A binder for this site on YhbY, a bacterial RNA-binding protein involved in ribosome assembly, has to handle two kinds of chemistry at once. A small nonpolar patch on a helix sits among charged side chains, next to loops rich in polar groups. Covering the patch frees it from water, but covering its neighbors is costly unless they get new partners.

The target sequence is: MTLTRKQIVFLRGKSHPLSPVVSVGNAGLSDAVMAEIEIALTHHELIKIKLGVDDRDLRKKMCSEISTRTNSNVVQQIGKIAVFYRASDKSRITLP

The starting binder, a nanobody, is: QVQLVESGGGLVQPGGSLRLSCAASGFKFSYAFFNWVRQPPGKGLEWVSDINNDGNKTTYADSVEGRFTIIRDNDKKMVYLQMTSLKTEDTAVYYCARGGSLRYLISGGYPFKYEGQGTQVTVSS

Predicted starting complex, target first:
């Protein structure tokens, strides 16, 4: 699913009050971490993830890998915080 | 009420082909990911394939890649699994499942919610 600029701006605003639901450490994107991310995306559609590694390039790679493996959109990445969106059959979020 | 009805299973020889069907109702079909998950005799669940809500991304377990194709038809609210070059190892009850991708939930041992009764595929020489 490709998001328009308007939809990205909408989702960024909606994500502001969210707390991270998953933290990823130096052990990386294990199957257990990926399962947590999948559960959170299916349930919430819009989630915030803390990327608890210091390397900026590694954080970028983690975001791309999460997006690819979960088929989600990266809405925002600022520092160690990344926001992901994926529509679900629950239709919890109506996009503009 | 959510319903997933699997069909199209049967007895087939190694090297043969089958097309499984999953009829879906009771939810917004076009918003859901669909998965095929299978349970071989006497073994745990194995994730087979998924397809995203747009239908433009498909993923497969290594054991079936190149042989199986997952397809969705949003107009008919149907999901299919086209199976070719079948092997005895493919013998299982096949389940259709909705939500997000189930790959990591199945591999991680998370509980599976059965929404259909499954369809039996038996590959026997």
């Amino acid at each position: 699913m490709t998001l328009t600029r308007k939809q990205i701006v909408f989702l960024r605003g909606k994500s502001h009050p969210l707390s991270p639901v998953v933290s990823v450490g130096n052990a990386g994107l294990s199957d257990a971490v990926m399962a947590e991310i999948e559960i959170a995306l299916t349930h919430h559609e819009l989630i915030k993830i803390k990327l608890g590694v210091d390397d900026r390039d590694l954080r970028k790679k983690m975001c791309s890998e999460i997006s690819t493996r979960t088929n989600s959109n990266v809405v925002q990445q600022i520092g160690k915080i990344a926001v992901f969106y994926r529509a679900s059959d629950k239709s919890r979020i109506t996009l503009p | 009420q959510v319903q997933l009805v699997e069909s199209g299973g049967g007895l087939v020889q190694p090297g043969g082909s089958l097309r499984l069907s999953c009829a879906a109702s009771g939810f917004k079909f076009s918003y859901a990911f669909f998965n095929w998950v299978r349970q071989p005799p006497g073994k745990g669940l194995e994730w087979v394939s998924d397809i995203n809500n747009d239908g433009n991304k498909t993923t497969y377990a290594d054991s079936v890649e190149g042989r199986f194709t997952i397809i969705r038809d949003n107009d008919k609210k149907m999901v299919y699994l086209q199976m070719t070059s079948l092997k005895t190892e493919d013998t299982a009850v096949y389940y259709c499942a909705r939500g997000g991708s189930l790959r990591y939930l199945i591999s991680g041992g998370y509980p599976f919610k059965y929404e259909g009764q499954g369809t039996q595929v038996t590959v026997s020489s």

Residues are numbered sequentially along each chain, without an antibody scheme. All structures and effects on binding here are computed, and none has been tested at the bench. Each round makes one replacement in the nanobody and compares it with the parent, the best design so far.

Round 1 makes Lys57Arg, at a lysine that rests against the target's Asn71. The replacement is predicted to be tolerated, with no real gain, so the parent stays. Arginine keeps that contact and hydrogen-bonds to Asn71 and the backbone of the target's Thr68, while the binder's Asp54 stops packing against the target's Met1. New hydrogen bonds at a surface may simply replace those made with water.

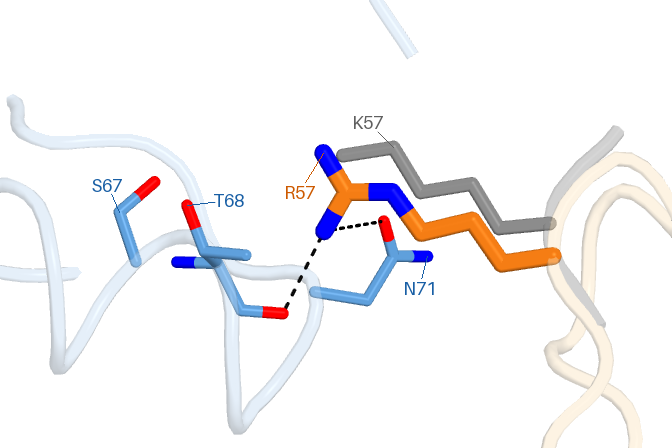
Lys57Arg near the target's Ser67, Thr68 and Asn71, with the old side chain gray, the new one orange and target residues blue. These views use one predicted model apiece and draw its polar contacts as dashes; the description keeps to bonds found in a majority of the models.

Round 2 tries Tyr31Asn, where the tyrosine lies against Ser91 in a target loop. The variant is a poorer predicted binder. It has no reliable modeled placement, so its contacts cannot be read, but asparagine may be too short to reach the loop.

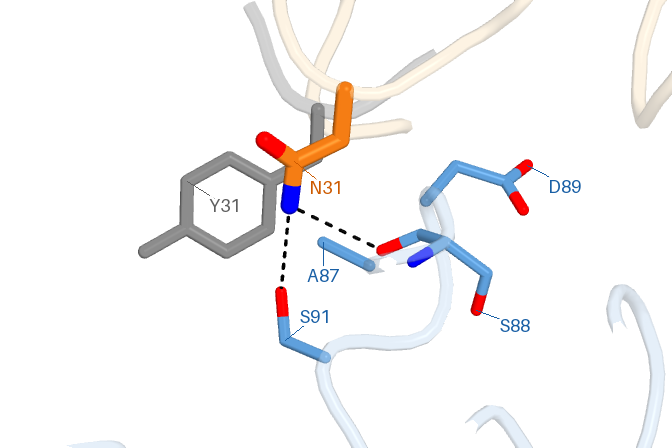
Tyr31Asn beside the target's Ala87, Ser88, Asp89 and Ser91.

In round 3, Asn53Phe changes a residue that only grazes the target's Ala87. The calculation disfavors it and settles on no convincing complex. A light contact need not mean spare room, and the ring may be too bulky here.

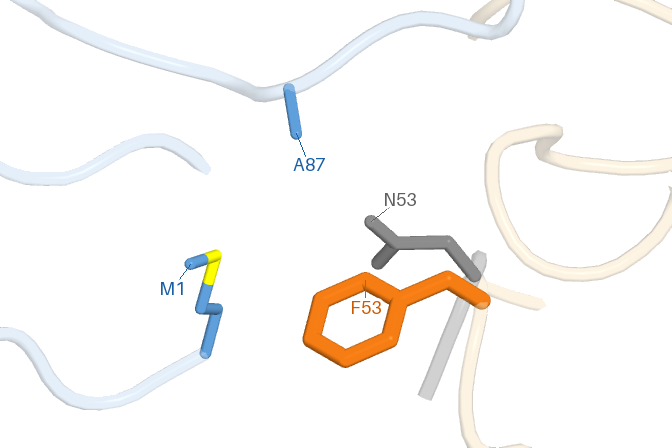
Asn53Phe, overlaid on the parent's pose, with the target's Met1 and Ala87.

Round 4 makes Gly108Ala, at a glycine with no consistent target contact. This is expected to help, and the variant becomes the parent. The new methyl group just brushes Asp31, Ala32 and Ala35 on the target helix. Next door, the binder's Ser107 now touches and hydrogen-bonds to that Asp31, although Asp54 of the binder loses its packing with the target's Met1. Alanine allows fewer backbone shapes than glycine, so it may steady the loop with the serine in position.

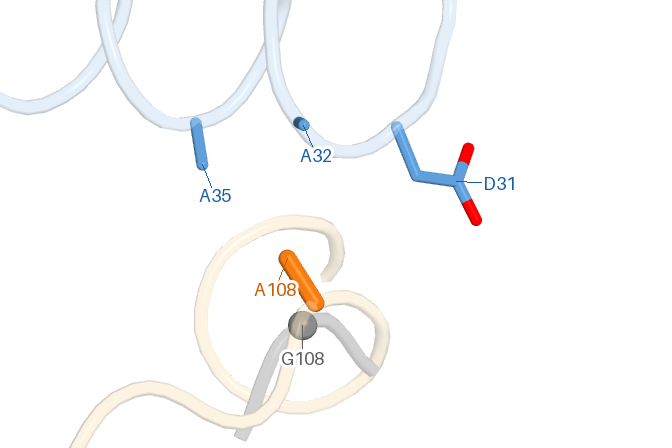
Gly108Ala with the target's Asp31, Ala32 and Ala35.

Round 5 tests Lys57Arg in this new parent, where the lysine still meets the target's Asn71. Predicted binding is about the same, and lysine stays. Arginine now leans on the target's Arg69 and hydrogen-bonds to its backbone, and the backbone of the binder's Ser101 gains a bond to the target's Glu38. These contacts may merely offset the one given up.

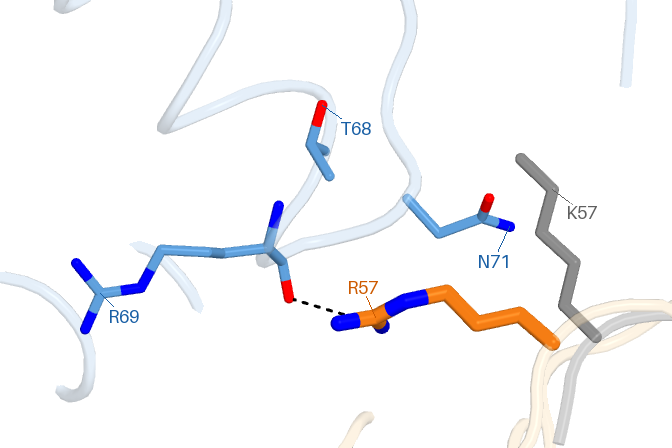
Lys57Arg with the target's Thr68, Arg69 and Asn71.

Round 6, Ser107Tyr, replaces the serine that touches and hydrogen-bonds to the target's Asp31. It is expected to hurt. Tyrosine still contacts the aspartate, but the hydrogen bond is gone, and a backbone bond gained between the binder's Ser101 and the target's Glu38 does not compensate. Both side chains carry a hydroxyl, but tyrosine probably holds it too far out.

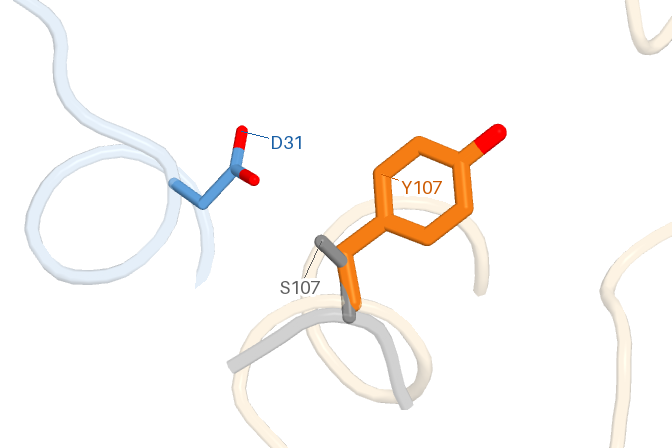
Ser107Tyr next to the target's Asp31.

Round 7 changes the same partner of the target's Asp31 with Ser107Gly. The result is a poorer predicted binder. Glycine makes no lasting target contact, and the binder's Lys57 parts from the target's Asn71. Together, the two replacements suggest that the value of serine lies in a hydroxyl at just the distance the carboxylate needs.

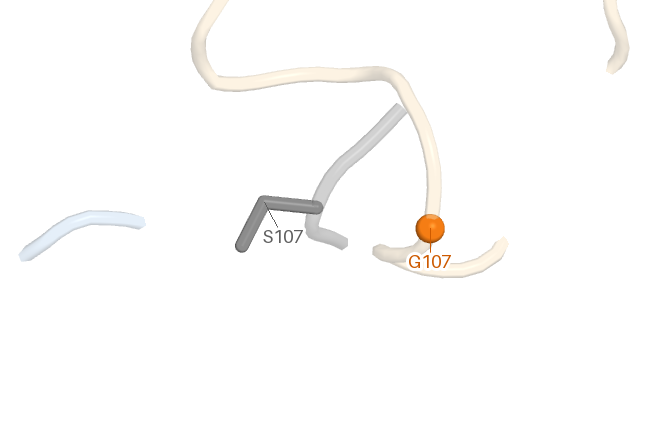
Ser107Gly, with the parent overlaid on the variant's pose and no target residue near enough to draw.

Round 8 makes Gly100Ala, where the glycine lightly touches the target's Glu38, Thr42 and Arg86. This is predicted to be severely damaging, and no dependable binding geometry emerges. There may be no room for even a methyl group, or the loop may need a bend that only glycine adopts easily. The chemical change is the same as at binder position 108, but the surroundings differ.

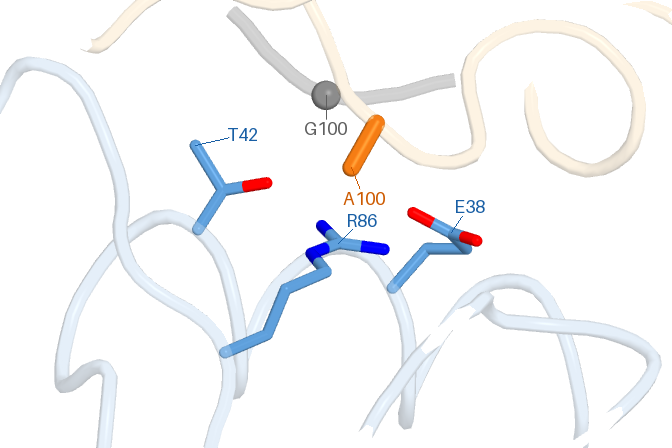
Gly100Ala, overlaid on the parent's pose, among the target's Glu38, Thr42 and Arg86.

In round 9, Ala32Arg alters a binder alanine that sits against the target's Asp89. The calculation disfavors it. Arginine does keep the contact and form a salt bridge with Asp89, and the binder's Arg98 is no longer near the like charge of the target's Lys90. However, the binder's Lys57 loses contact with the target's Asn71. Fitting in the long side chain may disturb the interface by more than the charge pair repays.

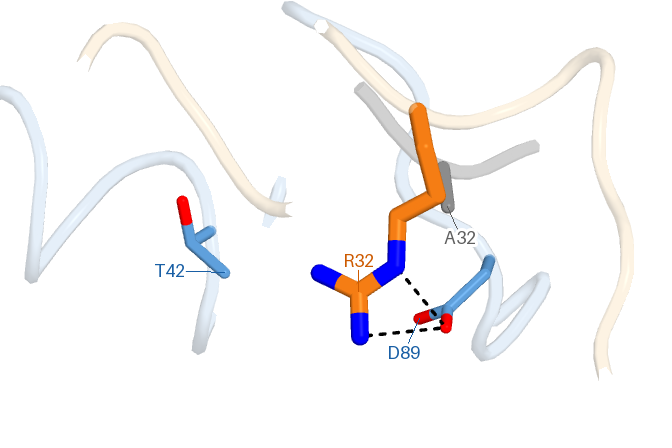
Ala32Arg with the target's Thr42 and Asp89.

Round 10 tries Ala32Tyr at the same contact with the target's Asp89. This variant is a far poorer predicted binder, with no trustworthy pose. With both arginine and tyrosine disfavored, size is the likely constraint, and alanine stays.

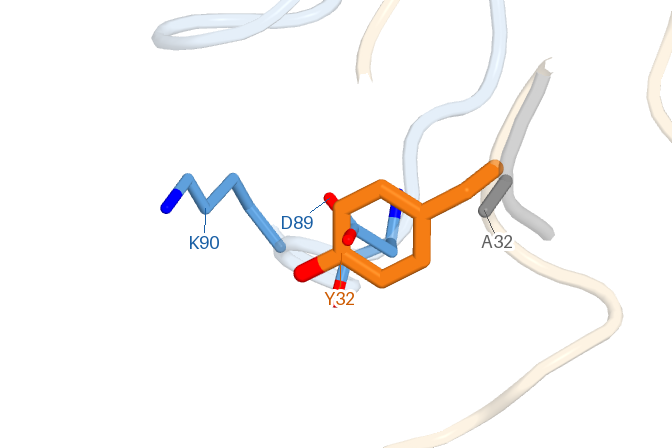
Ala32Tyr, overlaid on the parent's pose, near the target's Asp89 and Lys90.

Round 11 is Tyr104Phe. The tyrosine lies across the target's Asp31, Met34, Ala35 and Arg69, and hydrogen-bonds to that arginine. Removing its hydroxyl is expected to hurt. Phenylalanine still meets Met34, Ala35 and Arg69, but loses the hydrogen bond and the Asp31 contact. The binder's Lys57 and Ser107 also lose packing, so the hydroxyl may help seat the nanobody as a whole.

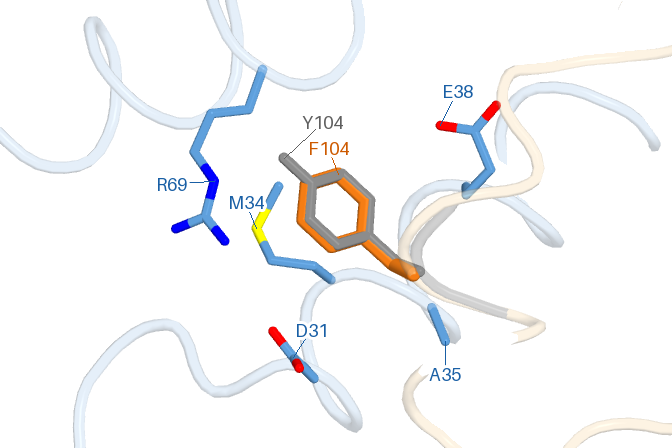
Tyr104Phe with the target's Asp31, Met34, Ala35, Glu38 and Arg69.

Round 12 makes Asn53Asp, at the asparagine that skims the target's Ala87. It is strongly disfavored by the calculation, and the complex cannot be modeled with confidence. So faint a contact does not explain the result. Since the shape hardly changes, the cause may be the new negative charge or the loss of the amide's hydrogen-bond donor.

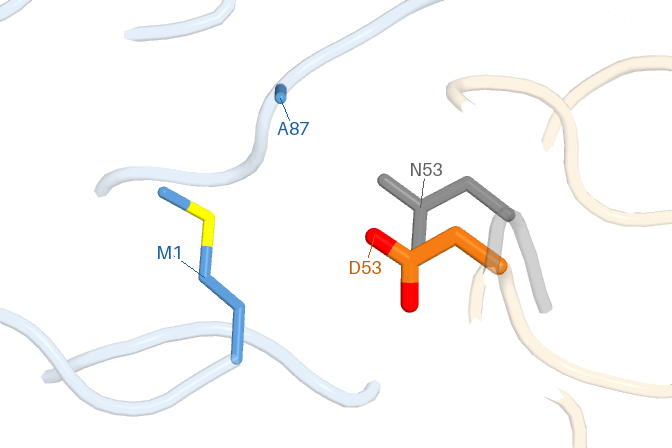
Asn53Asp near the target's Met1 and Ala87.

Round 13 tests Tyr31Phe, where the parent's tyrosine rests on the target's Ser88, Asp89 and Ser91. The replacement is predicted to be tolerated, but brings no advantage and is not kept. Phenylalanine retains only the Ser88 contact, while the backbone of the binder's Ser101 bonds to the target's Glu38. Unlike the hydroxyl of the binder's Tyr104, this one seems dispensable.

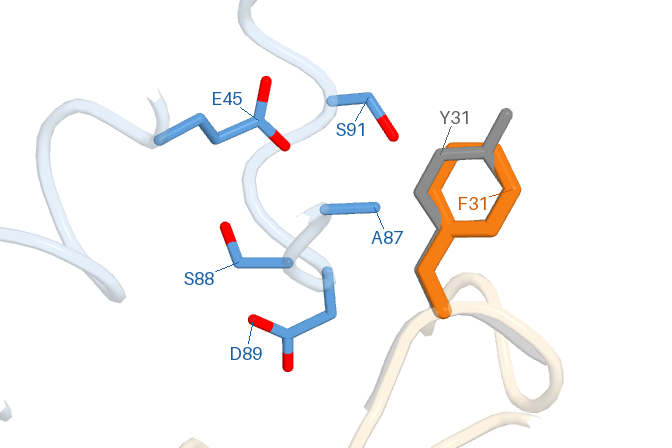
Tyr31Phe with the target's Glu45, Ala87, Ser88, Asp89 and Ser91.

In round 14, Ser101Lys replaces a serine that, in the parent, only brushes the target's Glu38. It is predicted to be advantageous and joins Gly108Ala in the new parent. The lysine's backbone hydrogen-bonds to Glu38, and the residue lies along the target's Arg69 and Thr70. That backbone bond also appears in variants that bring no gain, so the added packing is the likelier cause, perhaps aided by a positive charge near the glutamate.

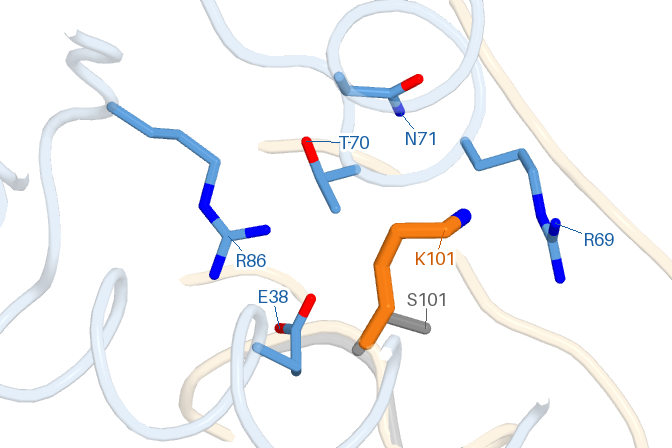
Ser101Lys among the target's Glu38, Arg69, Thr70, Asn71 and Arg86.

Round 15 makes Phe33Asp, at a ring that presses against the target's Asn71 and Arg86. This is expected to hurt badly, and the model finds no secure placement. Aspartate could in principle pair with the arginine, but the spot apparently needs the broad, flat surface that phenylalanine supplies.

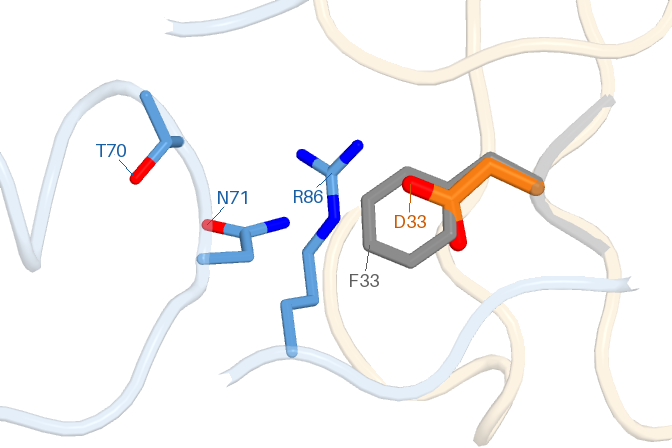
Phe33Asp, overlaid on the parent's pose, with the target's Thr70, Asn71 and Arg86.

Round 16 tries Tyr31Arg, with the tyrosine now touching the target's Ser88 and Asp89. The variant is a better predicted binder and becomes the parent. Arginine keeps those contacts and reaches the target's Glu45 to form a salt bridge. On the target loop, it also meets Ser91 and hydrogen-bonds to it and to the backbone of Ser88. Reach seems to matter here: short asparagine is disfavored, either aromatic ring serves, and arginine combines length with complementary charge and hydrogen-bond donors.

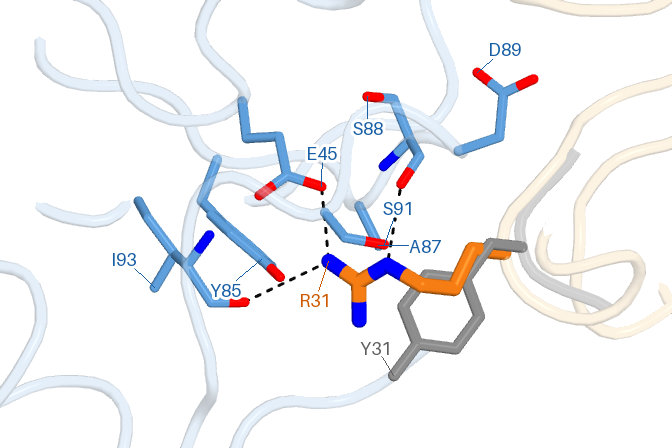
Tyr31Arg with the target's Glu45 and nearby residues, including Ser88, Asp89 and Ser91.

Round 17 applies Lys57Arg to this parent, whose lysine again lies against the target's Asn71. Predicted binding is essentially unchanged, and the parent stands. Arginine only grazes Asn71, and the binder's Arg31 loses its packing with the target's Ser88. Position 57's arginine sits differently in each parent, which suggests that it has no strongly preferred partner.

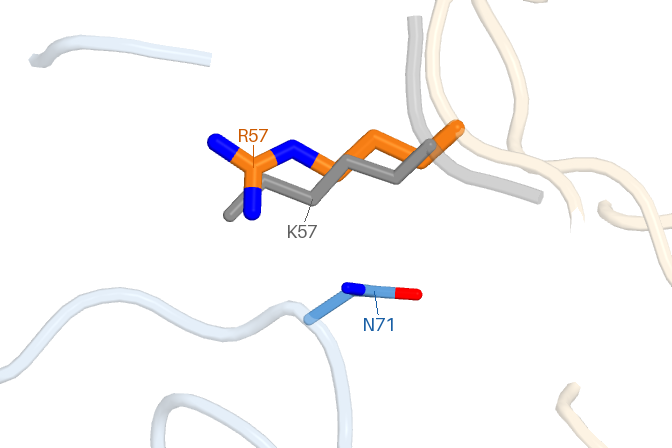
Lys57Arg beside the target's Asn71.

The best design of the series carries Tyr31Arg/Ser101Lys/Gly108Ala. It is a far better predicted binder than the start, and its interface is modeled with confidence.

Its sequence is: QVQLVESGGGLVQPGGSLRLSCAASGFKFSRAFFNWVRQPPGKGLEWVSDINNDGNKTTYADSVEGRFTIIRDNDKKMVYLQMTSLKTEDTAVYYCARGGKLRYLISAGYPFKYEGQGTQVTVSS

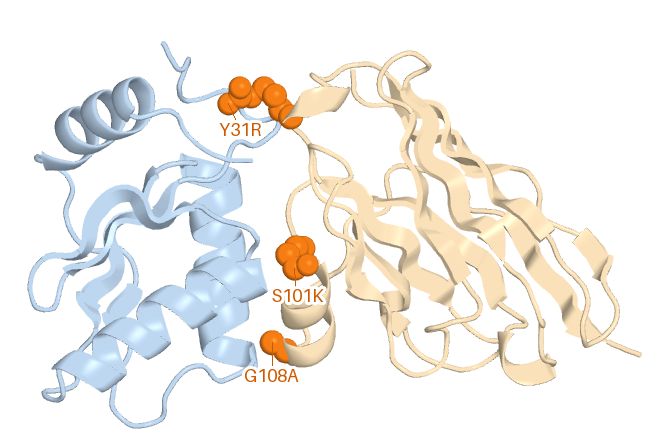
The whole final complex, with the target pale blue, the binder pale orange and the side chains that differ from the start as orange spheres.

On the target helix, the predictions favor nonpolar cover with precisely placed hydroxyls. The binder's Tyr104, Leu105 and Tyr110 together cover the target's Met34, Ala35 and Ile39, though only Tyr104 is varied here. Its hydroxyl appears important for meeting the target's Arg69, as does that of the binder's short Ser107 for the target's Asp31, with alanine preferred to glycine at binder position 108. The binder's Phe33 supplies an aromatic face for the target's Asn71 and Arg86.

Around the target's acidic residues, the predictions favor long, positive side chains where they fit: the binder's Arg31 reaching Glu45 and Lys101 lying beside Glu38, along with the unvaried Arg98 pairing with Asp89. Binder position 57 accepts lysine or arginine. The changes to avoid in the binder are bulk at 32, even with a salt bridge on offer, a methyl group at Gly100, a short side chain at 31, aspartate at 33, and either phenylalanine or aspartate in place of Asn53.